# Minibinder edits against a Comamonas DNA-binding protein

The target was a DNA-binding protein from Comamonas, possibly one domain of it.

Target sequence: MIEEKVEVKISKQDYESFMKSWLTVYQLSQKFPAFSENSIRALIYASKPRLRAKSKNGEEYVPGNGLAHAIRKVGRRVLIDECAFAEWINSQSAS

Starting binder, 63 residues: SKEEIEEANKILEKAVSNFKAIKKAFNASPDSSKDAEKLFEMLQNAQQKLKESYERLMYLLSQ

Folding the sequences together gives this model.
Amino acid sequence: MIEEKVEVKISKQDYESFMKSWLTVYQLSQKFPAFSENSIRALIYASKPRLRAKSKNGEEYVPGNGLAHAIRKVGRRVLIDECAFAEWINSQSAS
Amino acid sequence: SKEEIEEANKILEKAVSNFKAIKKAFNASPDSSKDAEKLFEMLQNAQQKLKESYERLMYLLSQ
Repeated sequence: MIEEKVEVKISKQDYESFMKSWLTVYQLSQKFPAFSENSIRALIYASKPRLRAKSKNGEEYVPGNGLAHAIRKVGRRVLIDECAFAEWINSQSAS
Repeated sequence: SKEEIEEANKILEKAVSNFKAIKKAFNASPDSSKDAEKLFEMLQNAQQKLKESYERLMYLLSQ
């Protein structure tokens, strides 16, 4: 019985991991329908700390929303790590 | 056939190895670099090849 044992060298879990990717704003909106492209763009804008006020006593910043590590710019494209985005969504949820 | 399944497994192994190598290079590339743009295109192509190879294998196993 030389050919009875057929091994799949790659587990289903490994395969599913390999299929997770860096996505464009459009692609991310397709995988996460609760988030429109405009909503995702707003999240990207809010991912960086932003100056709120400047005075003699210093500068005041609005903190980022925690998504910055999931965002990468490649050429003209802004790409979002779909795994990090899903994790970020879960971190924003209240139990 | 078992011969087709063995060949499909070999093709999948090559696709995974290539995907991993390109992914490592992409992750190491600087943001907004010309290299990163090329590597991302290569990564997408490698991922598609991996998907096709896996789907072919799964089809053969379902027969």

Every structure, contact and binding effect described here was computed by a model; none was measured in a laboratory.

## 1. Lysine 2 to arginine, asparagine 45 to aspartate

Both edits fell on the binder's helices, Lys2 near the start of helix 1 and Asn45 in helix 2. Neither old residue had a steady contact with the target. In this variant, recognition of the target was predicted to be about equal to that of the incumbent, here the starting design, which stayed in place. Arg2 and Asp45 found no steady contact either. Elsewhere, binder Gln47 gained a hydrogen bond to the backbone of target Lys20, while binder Asp31 no longer packed on target Arg72. Edits at positions that do not touch the target probably had little to change.

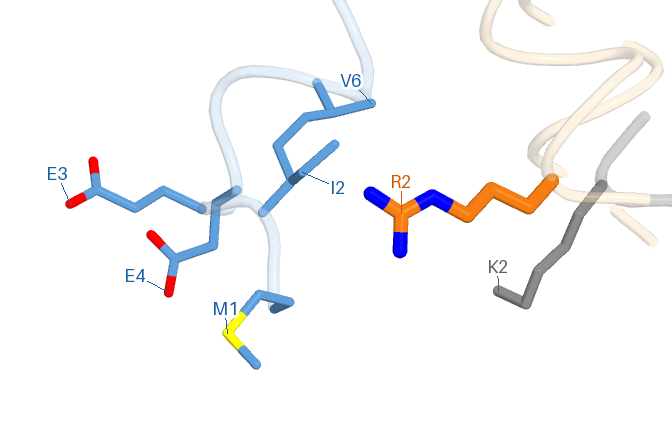
Lysine 2 to arginine, with the old side chain in gray, the new one in orange and target residues Met1, Ile2, Glu3, Glu4 and Val6 in blue. Here and below, any dashes link polar atoms that lie close in one sampled model; the discussion ignores those that don't recur across predictions.

## 2. Glutamate 13 to leucine, aspartate 31 to serine

Glu13, in helix 1, packed against target Lys9. Asp31, in the loop between the helices, packed on target Arg72 and formed a salt bridge with it. The pair of edits likely made the binder neither tighter nor looser than the incumbent, which was kept. Leu13 still lay on Lys9 and also reached target Ile10, while Ser31 made only slight contact with Arg72 and Lys73. The greasy contact gained at 13 may have offset the charge pairing lost at 31, though the two were not separated.

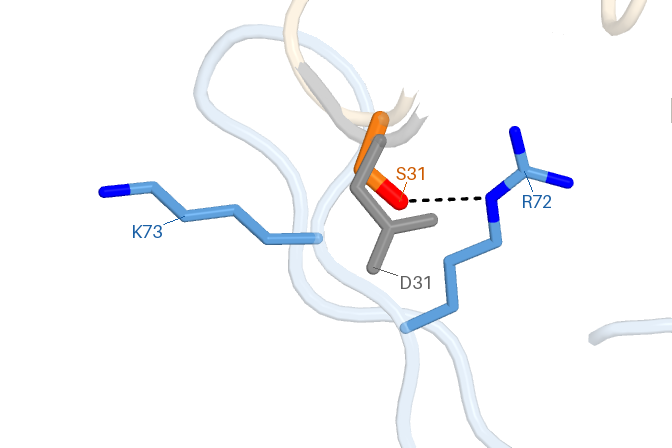
Aspartate 31 to serine, beside target residues Arg72 and Lys73.

## 3. Glutamate 6 to histidine, lysine 51 to isoleucine

Glu6, in helix 1, had no steady target contact. Lys51, in helix 2, lay against target Met19. Predicted affinity for this variant went down by a large margin, and the incumbent stayed. The model could not place the edited binder dependably, so no new contacts can be read for His6 or Ile51. The cause, and each edit's share in it, remained open.

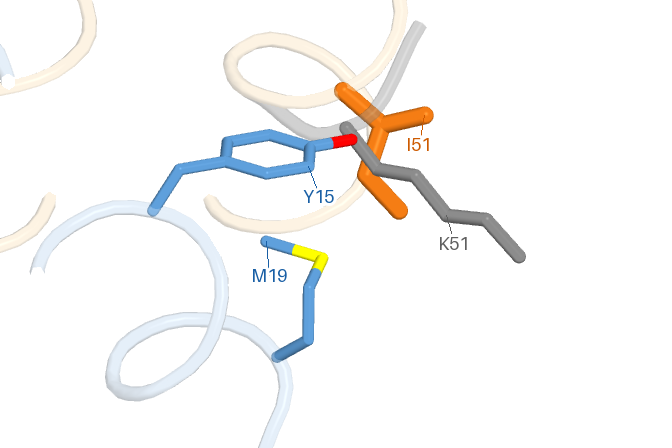
Lysine 51 to isoleucine, beside target residues Tyr15 and Met19.

## 4. Lysine 2 to arginine, aspartate 31 to serine

Two earlier edits met here for the first time. In the incumbent, Lys2 had no steady contact, and Asp31 packed on target Arg72 and held it in a salt bridge. From what the model said, the combination likely had almost no effect on binding, and it was not carried forward. Arg2 now formed a salt bridge with target Glu4, while Ser31 only grazed Arg72 and Lys73. One charge pair appeared as another vanished, which may be why the balance barely moved.

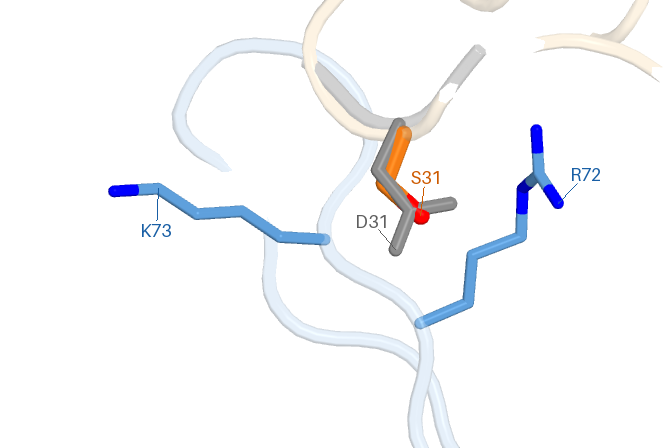
Aspartate 31 to serine, beside target residues Arg72 and Lys73.

## 5. Lysine 2 to arginine, lysine 23 to arginine, asparagine 27 to glutamine

All three edits were in helix 1. Lys2 and Lys23 lacked steady contacts, and Asn27, near the helix's end, lightly touched target Trp22 and Arg72. In this variant, recognition of the target was predicted to improve on the incumbent, so it became the new one. Arg23 grazed target Phe18, Gln27 kept the light contacts of its predecessor, and Arg2 remained free. Binder Gln47 also bonded to the backbone of Lys20, and Asp31 kept its salt bridge but not its packing on Arg72. These small shifts do not clearly explain the gain, and the three edits were not tested apart.

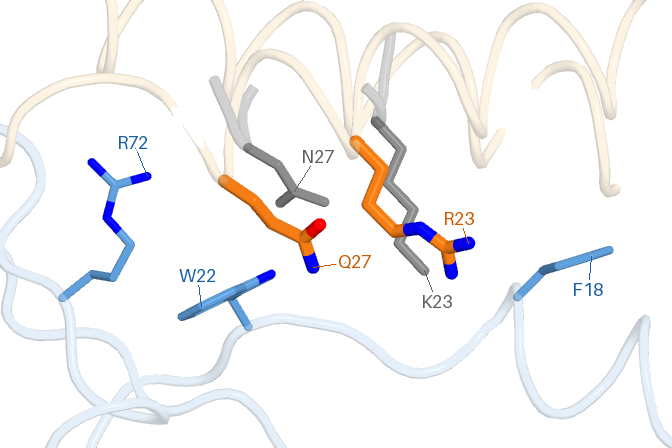
Asparagine 27 to glutamine and lysine 23 to arginine, beside target residues Phe18, Trp22 and Arg72.

## 6. Isoleucine 5 to methionine, tyrosine 54 to glutamine

Ile5, early in helix 1, packed on target Val6. Tyr54, in helix 2, packed on target Ile10 and Tyr15. The two edits likely made a looser binder than the incumbent, which was retained. Met5 lost its steady contact, whereas Gln54 still lay against Ile10 and Tyr15. Glutamine has no aromatic ring and is more polar, so it was probably a poorer partner for that greasy surface, but the loss at position 5 may have mattered as well.

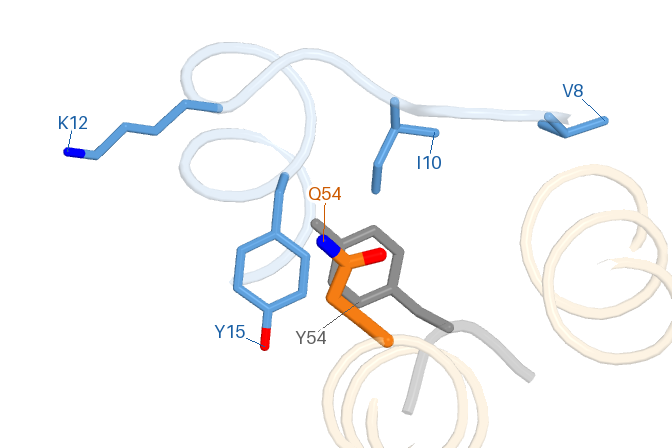
Tyrosine 54 to glutamine, beside target residues Val8, Ile10, Lys12 and Tyr15.

## 7. Arginine 23 to asparagine, aspartate 31 to serine

Arg23 grazed target Phe18 from helix 1, and Asp31 held the loop's salt bridge with target Arg72. Predicted affinity for this variant went down, leaving the incumbent unchanged. Asn23 touched Trp22 lightly instead, and Ser31 made only faint contact with Arg72 and Lys73. New hydrogen bonds, from the side chain of binder Asn9 to the backbone of Lys9 and from the backbone of Gln27 to Arg72, did not make up the difference. Losing the charge pair probably hurt, although serine 31 had been tolerated in two earlier pairings.

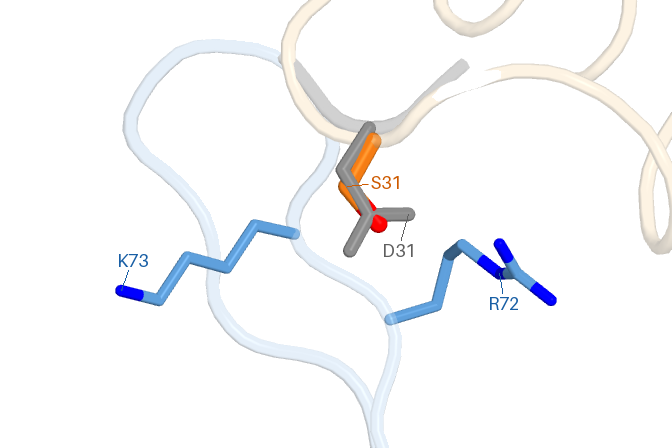
Aspartate 31 to serine, beside target residues Arg72 and Lys73.

## 8. Aspartate 31 to alanine, glutamate 37 to serine

Asp31 paired with target Arg72, and Glu37, early in helix 2, packed on target Val74 and Gly75. From what the model said, these edits likely diminished binding, and they were dropped. Ala31 barely met Arg72 and Lys73. Ser37 formed a side-chain hydrogen bond to the backbone of Gly75 but lost the packing, and binder Phe40 came away from target Arg77. Alanine cannot form a salt bridge, a likely part of the cost.

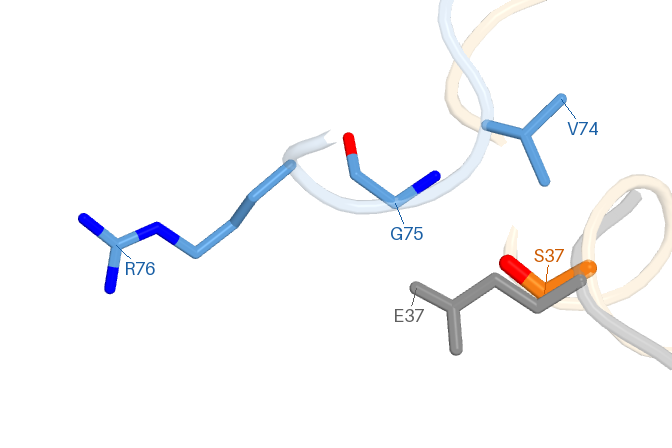
Glutamate 37 to serine, beside target residues Val74, Gly75 and Arg76.

## 9. Aspartate 31 to tyrosine, lysine 51 to valine

The incumbent's Asp31 made a salt bridge with target Arg72, and its Lys51 packed on target Met19. In this variant, recognition of the target was predicted to be much poorer than in the incumbent, which stayed. Tyr31 gathered many contacts, with Lys48, Ile71, Arg72 and Lys73, plus a backbone-to-backbone hydrogen bond with Lys73. Val51 still met Met19. In exchange, Ser29 lost its side-chain bond to Arg72, Ser32 its backbone bond with Lys73, and Leu50 its packing on Met19. The bulky tyrosine probably disturbed the loop, so more contact at one position did not mean a better interface.

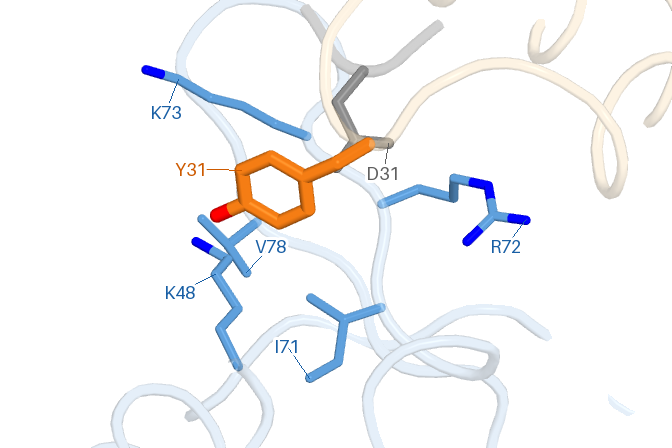
Aspartate 31 to tyrosine, with the old binder laid onto the new pose, beside target residues Lys48, Ile71, Arg72, Lys73 and Val78.

## 10. Isoleucine 5 to leucine, aspartate 31 to glutamate, lysine 51 to methionine

Ile5 packed on target Val6, Asp31 paired with target Arg72, and Lys51 lay on target Met19. The triple edit likely made the binder looser than the incumbent, and it was set aside. Leu5 had no steady contact, Glu31 packed on Lys73 without the salt bridge to Arg72, and Met51 kept its place on Met19. Binder Phe40 also lost Arg77. Glutamate keeps the charge but is longer, so size probably mattered at position 31; the other edits may have contributed.

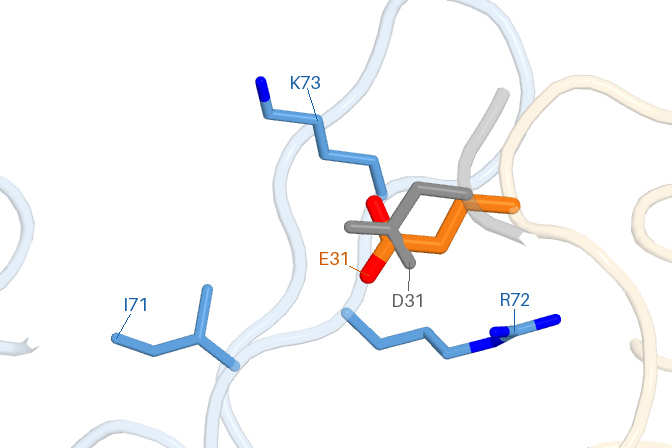
Aspartate 31 to glutamate, beside target residues Ile71, Arg72 and Lys73.

## 11. Leucine 12 to valine, phenylalanine 26 to alanine

Leu12, in helix 1, packed on target Ile10. Phe26, near the end of that helix, packed on target Trp22, Arg72 and Val74, and its backbone bonded to Arg72. Predicted affinity for this variant dropped sharply, and the incumbent held. Val12 still packed on Ile10. Ala26 kept the backbone bond but lost all the packing, and the bond between Ser32 and Lys73 disappeared too. Removing the large aromatic ring was the likelier cause, since the contact at 12 survived.

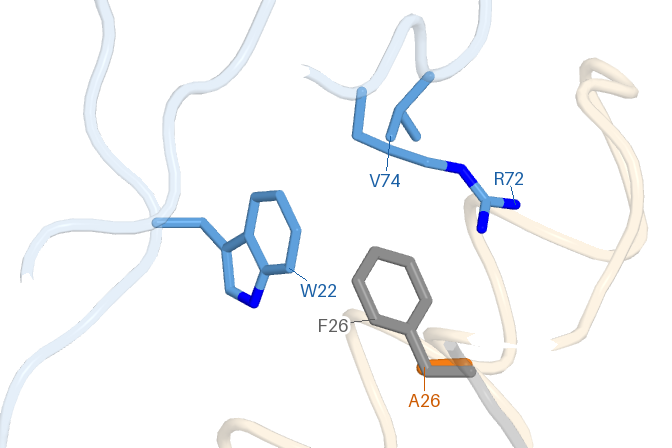
Phenylalanine 26 to alanine, beside target residues Trp22, Arg72 and Val74.

## 12. Serine 32 to glycine, leucine 61 to valine

Ser32, in the loop, shared a backbone-to-backbone hydrogen bond with target Lys73. Leu61, near the end of helix 2, lightly touched target Val6 and Val8. From what the model said, the pair likely enhanced binding, and the variant became the incumbent. Gly32 kept the same bond, which does not depend on a side chain, and Val61 touched only Val8. The contacts therefore show what was tolerated, not where the gain came from.

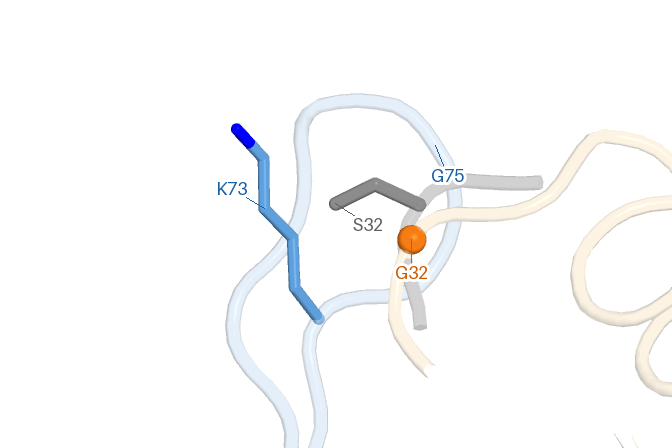
Serine 32 to glycine, beside target residues Lys73 and Gly75.

## 13. Leucine 12 to serine, asparagine 18 to arginine

Both positions are in helix 1. Leu12 packed on target Ile10, and Asn18 had no steady contact. In this variant, recognition of the target was predicted to be better than in the incumbent, and it took over that role. Ser12 only brushed Ile10, and Arg18 touched nothing steadily. The contacts do not account for the gain, nor do they show which edit brought it.

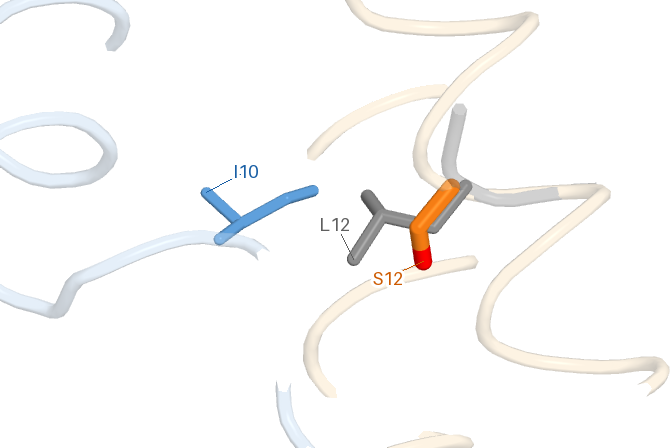
Leucine 12 to serine, beside target residue Ile10.

## 14. Arginine 23 to lysine, serine 29 to threonine

Arg23 grazed target Phe18, while Ser29, in the loop, bonded to target Arg72 through both its backbone and its side chain. The two edits likely made a looser binder than the incumbent, which was kept. Lys23 lost the light touch on Phe18. Thr29 preserved both bonds to Arg72, and binder Glu37 gained packing on Val74. So little changed that the contacts leave the decline largely unexplained.

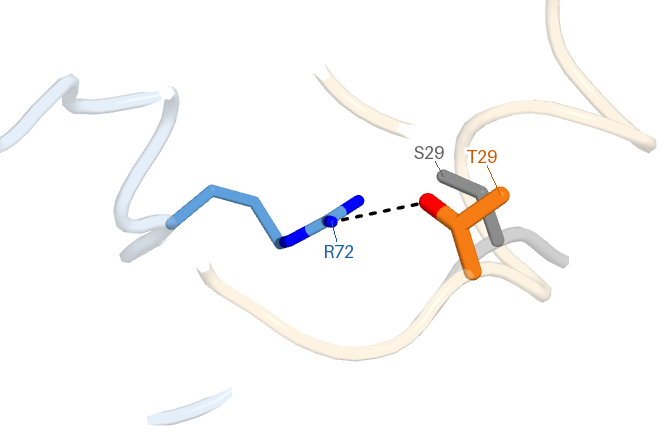
Serine 29 to threonine, beside target residue Arg72.

## 15. Serine 12 to asparagine, glutamine 47 to methionine, leucine 57 to phenylalanine

Ser12 brushed target Ile10. In helix 2, Gln47 packed on target Met19 and its side chain bonded to the backbone of Phe18, Met19 and Lys20, while Leu57 packed on Val8. Predicted affinity for this variant went down by a large amount, and the incumbent remained. The model gave no reliable placement, so the new contacts are unknown. Methionine cannot replace glutamine's side-chain hydrogen bonds, a plausible part of the loss, but the other two edits were not ruled out.

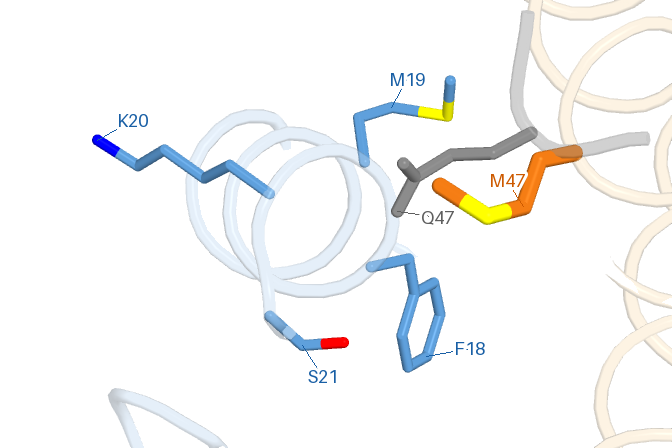
Glutamine 47 to methionine, beside target residues Phe18, Met19, Lys20 and Ser21.

## 16. Aspartate 31 to glutamine, phenylalanine 40 to leucine, leucine 50 to aspartate

Asp31 formed the salt bridge with target Arg72. In helix 2, Phe40 packed on target Trp22, Val74, Arg77 and Leu79, and Leu50 on Phe18 and Met19. From what the model said, the three edits together likely diminished binding severely, and the incumbent stayed. Gln31 packed on Arg72 and bonded to the backbone of Lys73. Leu40 kept only Val74 and Leu79, and Asp50 only Phe18. Binder Lys20 swapped its packing on Phe18 for a salt bridge with target Asp14. A charged residue at 50 probably suited the greasy surface poorly, and the smaller Leu40 covered less of it.

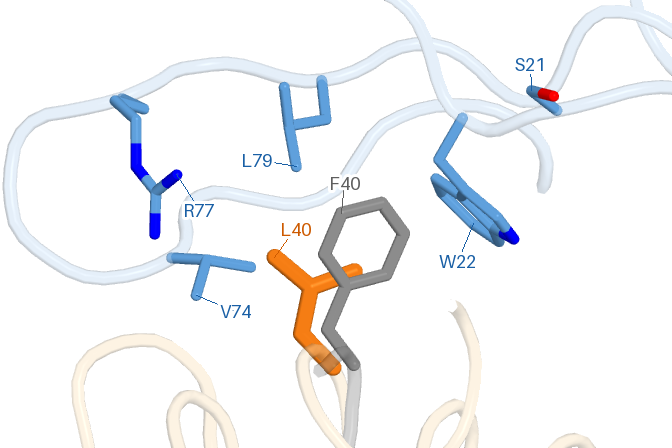
Phenylalanine 40 to leucine, beside target residues Ser21, Trp22, Val74, Arg77 and Leu79.

## The best design

The variant with serine 12 and arginine 18 was the overall best, and was predicted to bind far better than the starting design. It also carried Arg2, Arg23, Gln27, Gly32 and Val61.

Final binder: SREEIEEANKISEKAVSRFKAIRKAFQASPDGSKDAEKLFEMLQNAQQKLKESYERLMYLVSQ

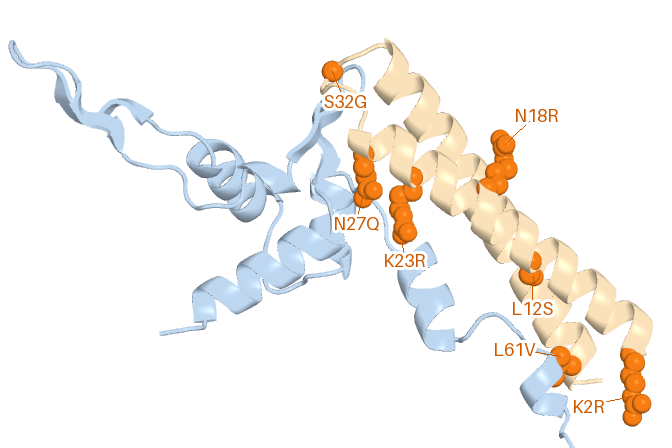
The whole final complex, with the target in pale blue, the binder in pale orange and the side chains that differ from the start as orange spheres.

## What this target wants from a binder

The predictions favored large, greasy side chains where the binder meets the target's own greasy surface. Phe26 and Phe40 covered the area around Trp22 and Val74, Leu50 met Phe18 and Met19, and Tyr54 met Tyr15. Cutting Phe26 to alanine gave the clearest warning. The cases for Phe40, Leu50 and Tyr54 were weaker, because their edits came in company.

In the loop, a short acid at 31 was favored to pair with target Arg72. Serine was neutral in two early pairings, but no replacement there was part of an improvement. Gly32 was acceptable because its bond to Lys73 came from the backbone.

Gln47 looked worth keeping for its side-chain hydrogen bonds to the target's backbone, and Lys51 for want of a better substitute: isoleucine, valine and methionine all appeared in weaker variants, though never alone. Ile5 was in the same position, with methionine and leucine.

Not every contact deserved protection. Position 12 accepted serine in an improved variant despite losing most of its hold on Ile10. The predictions advised against a charge at 50, a bulky residue at 31, and judging an edit by its number of contacts alone.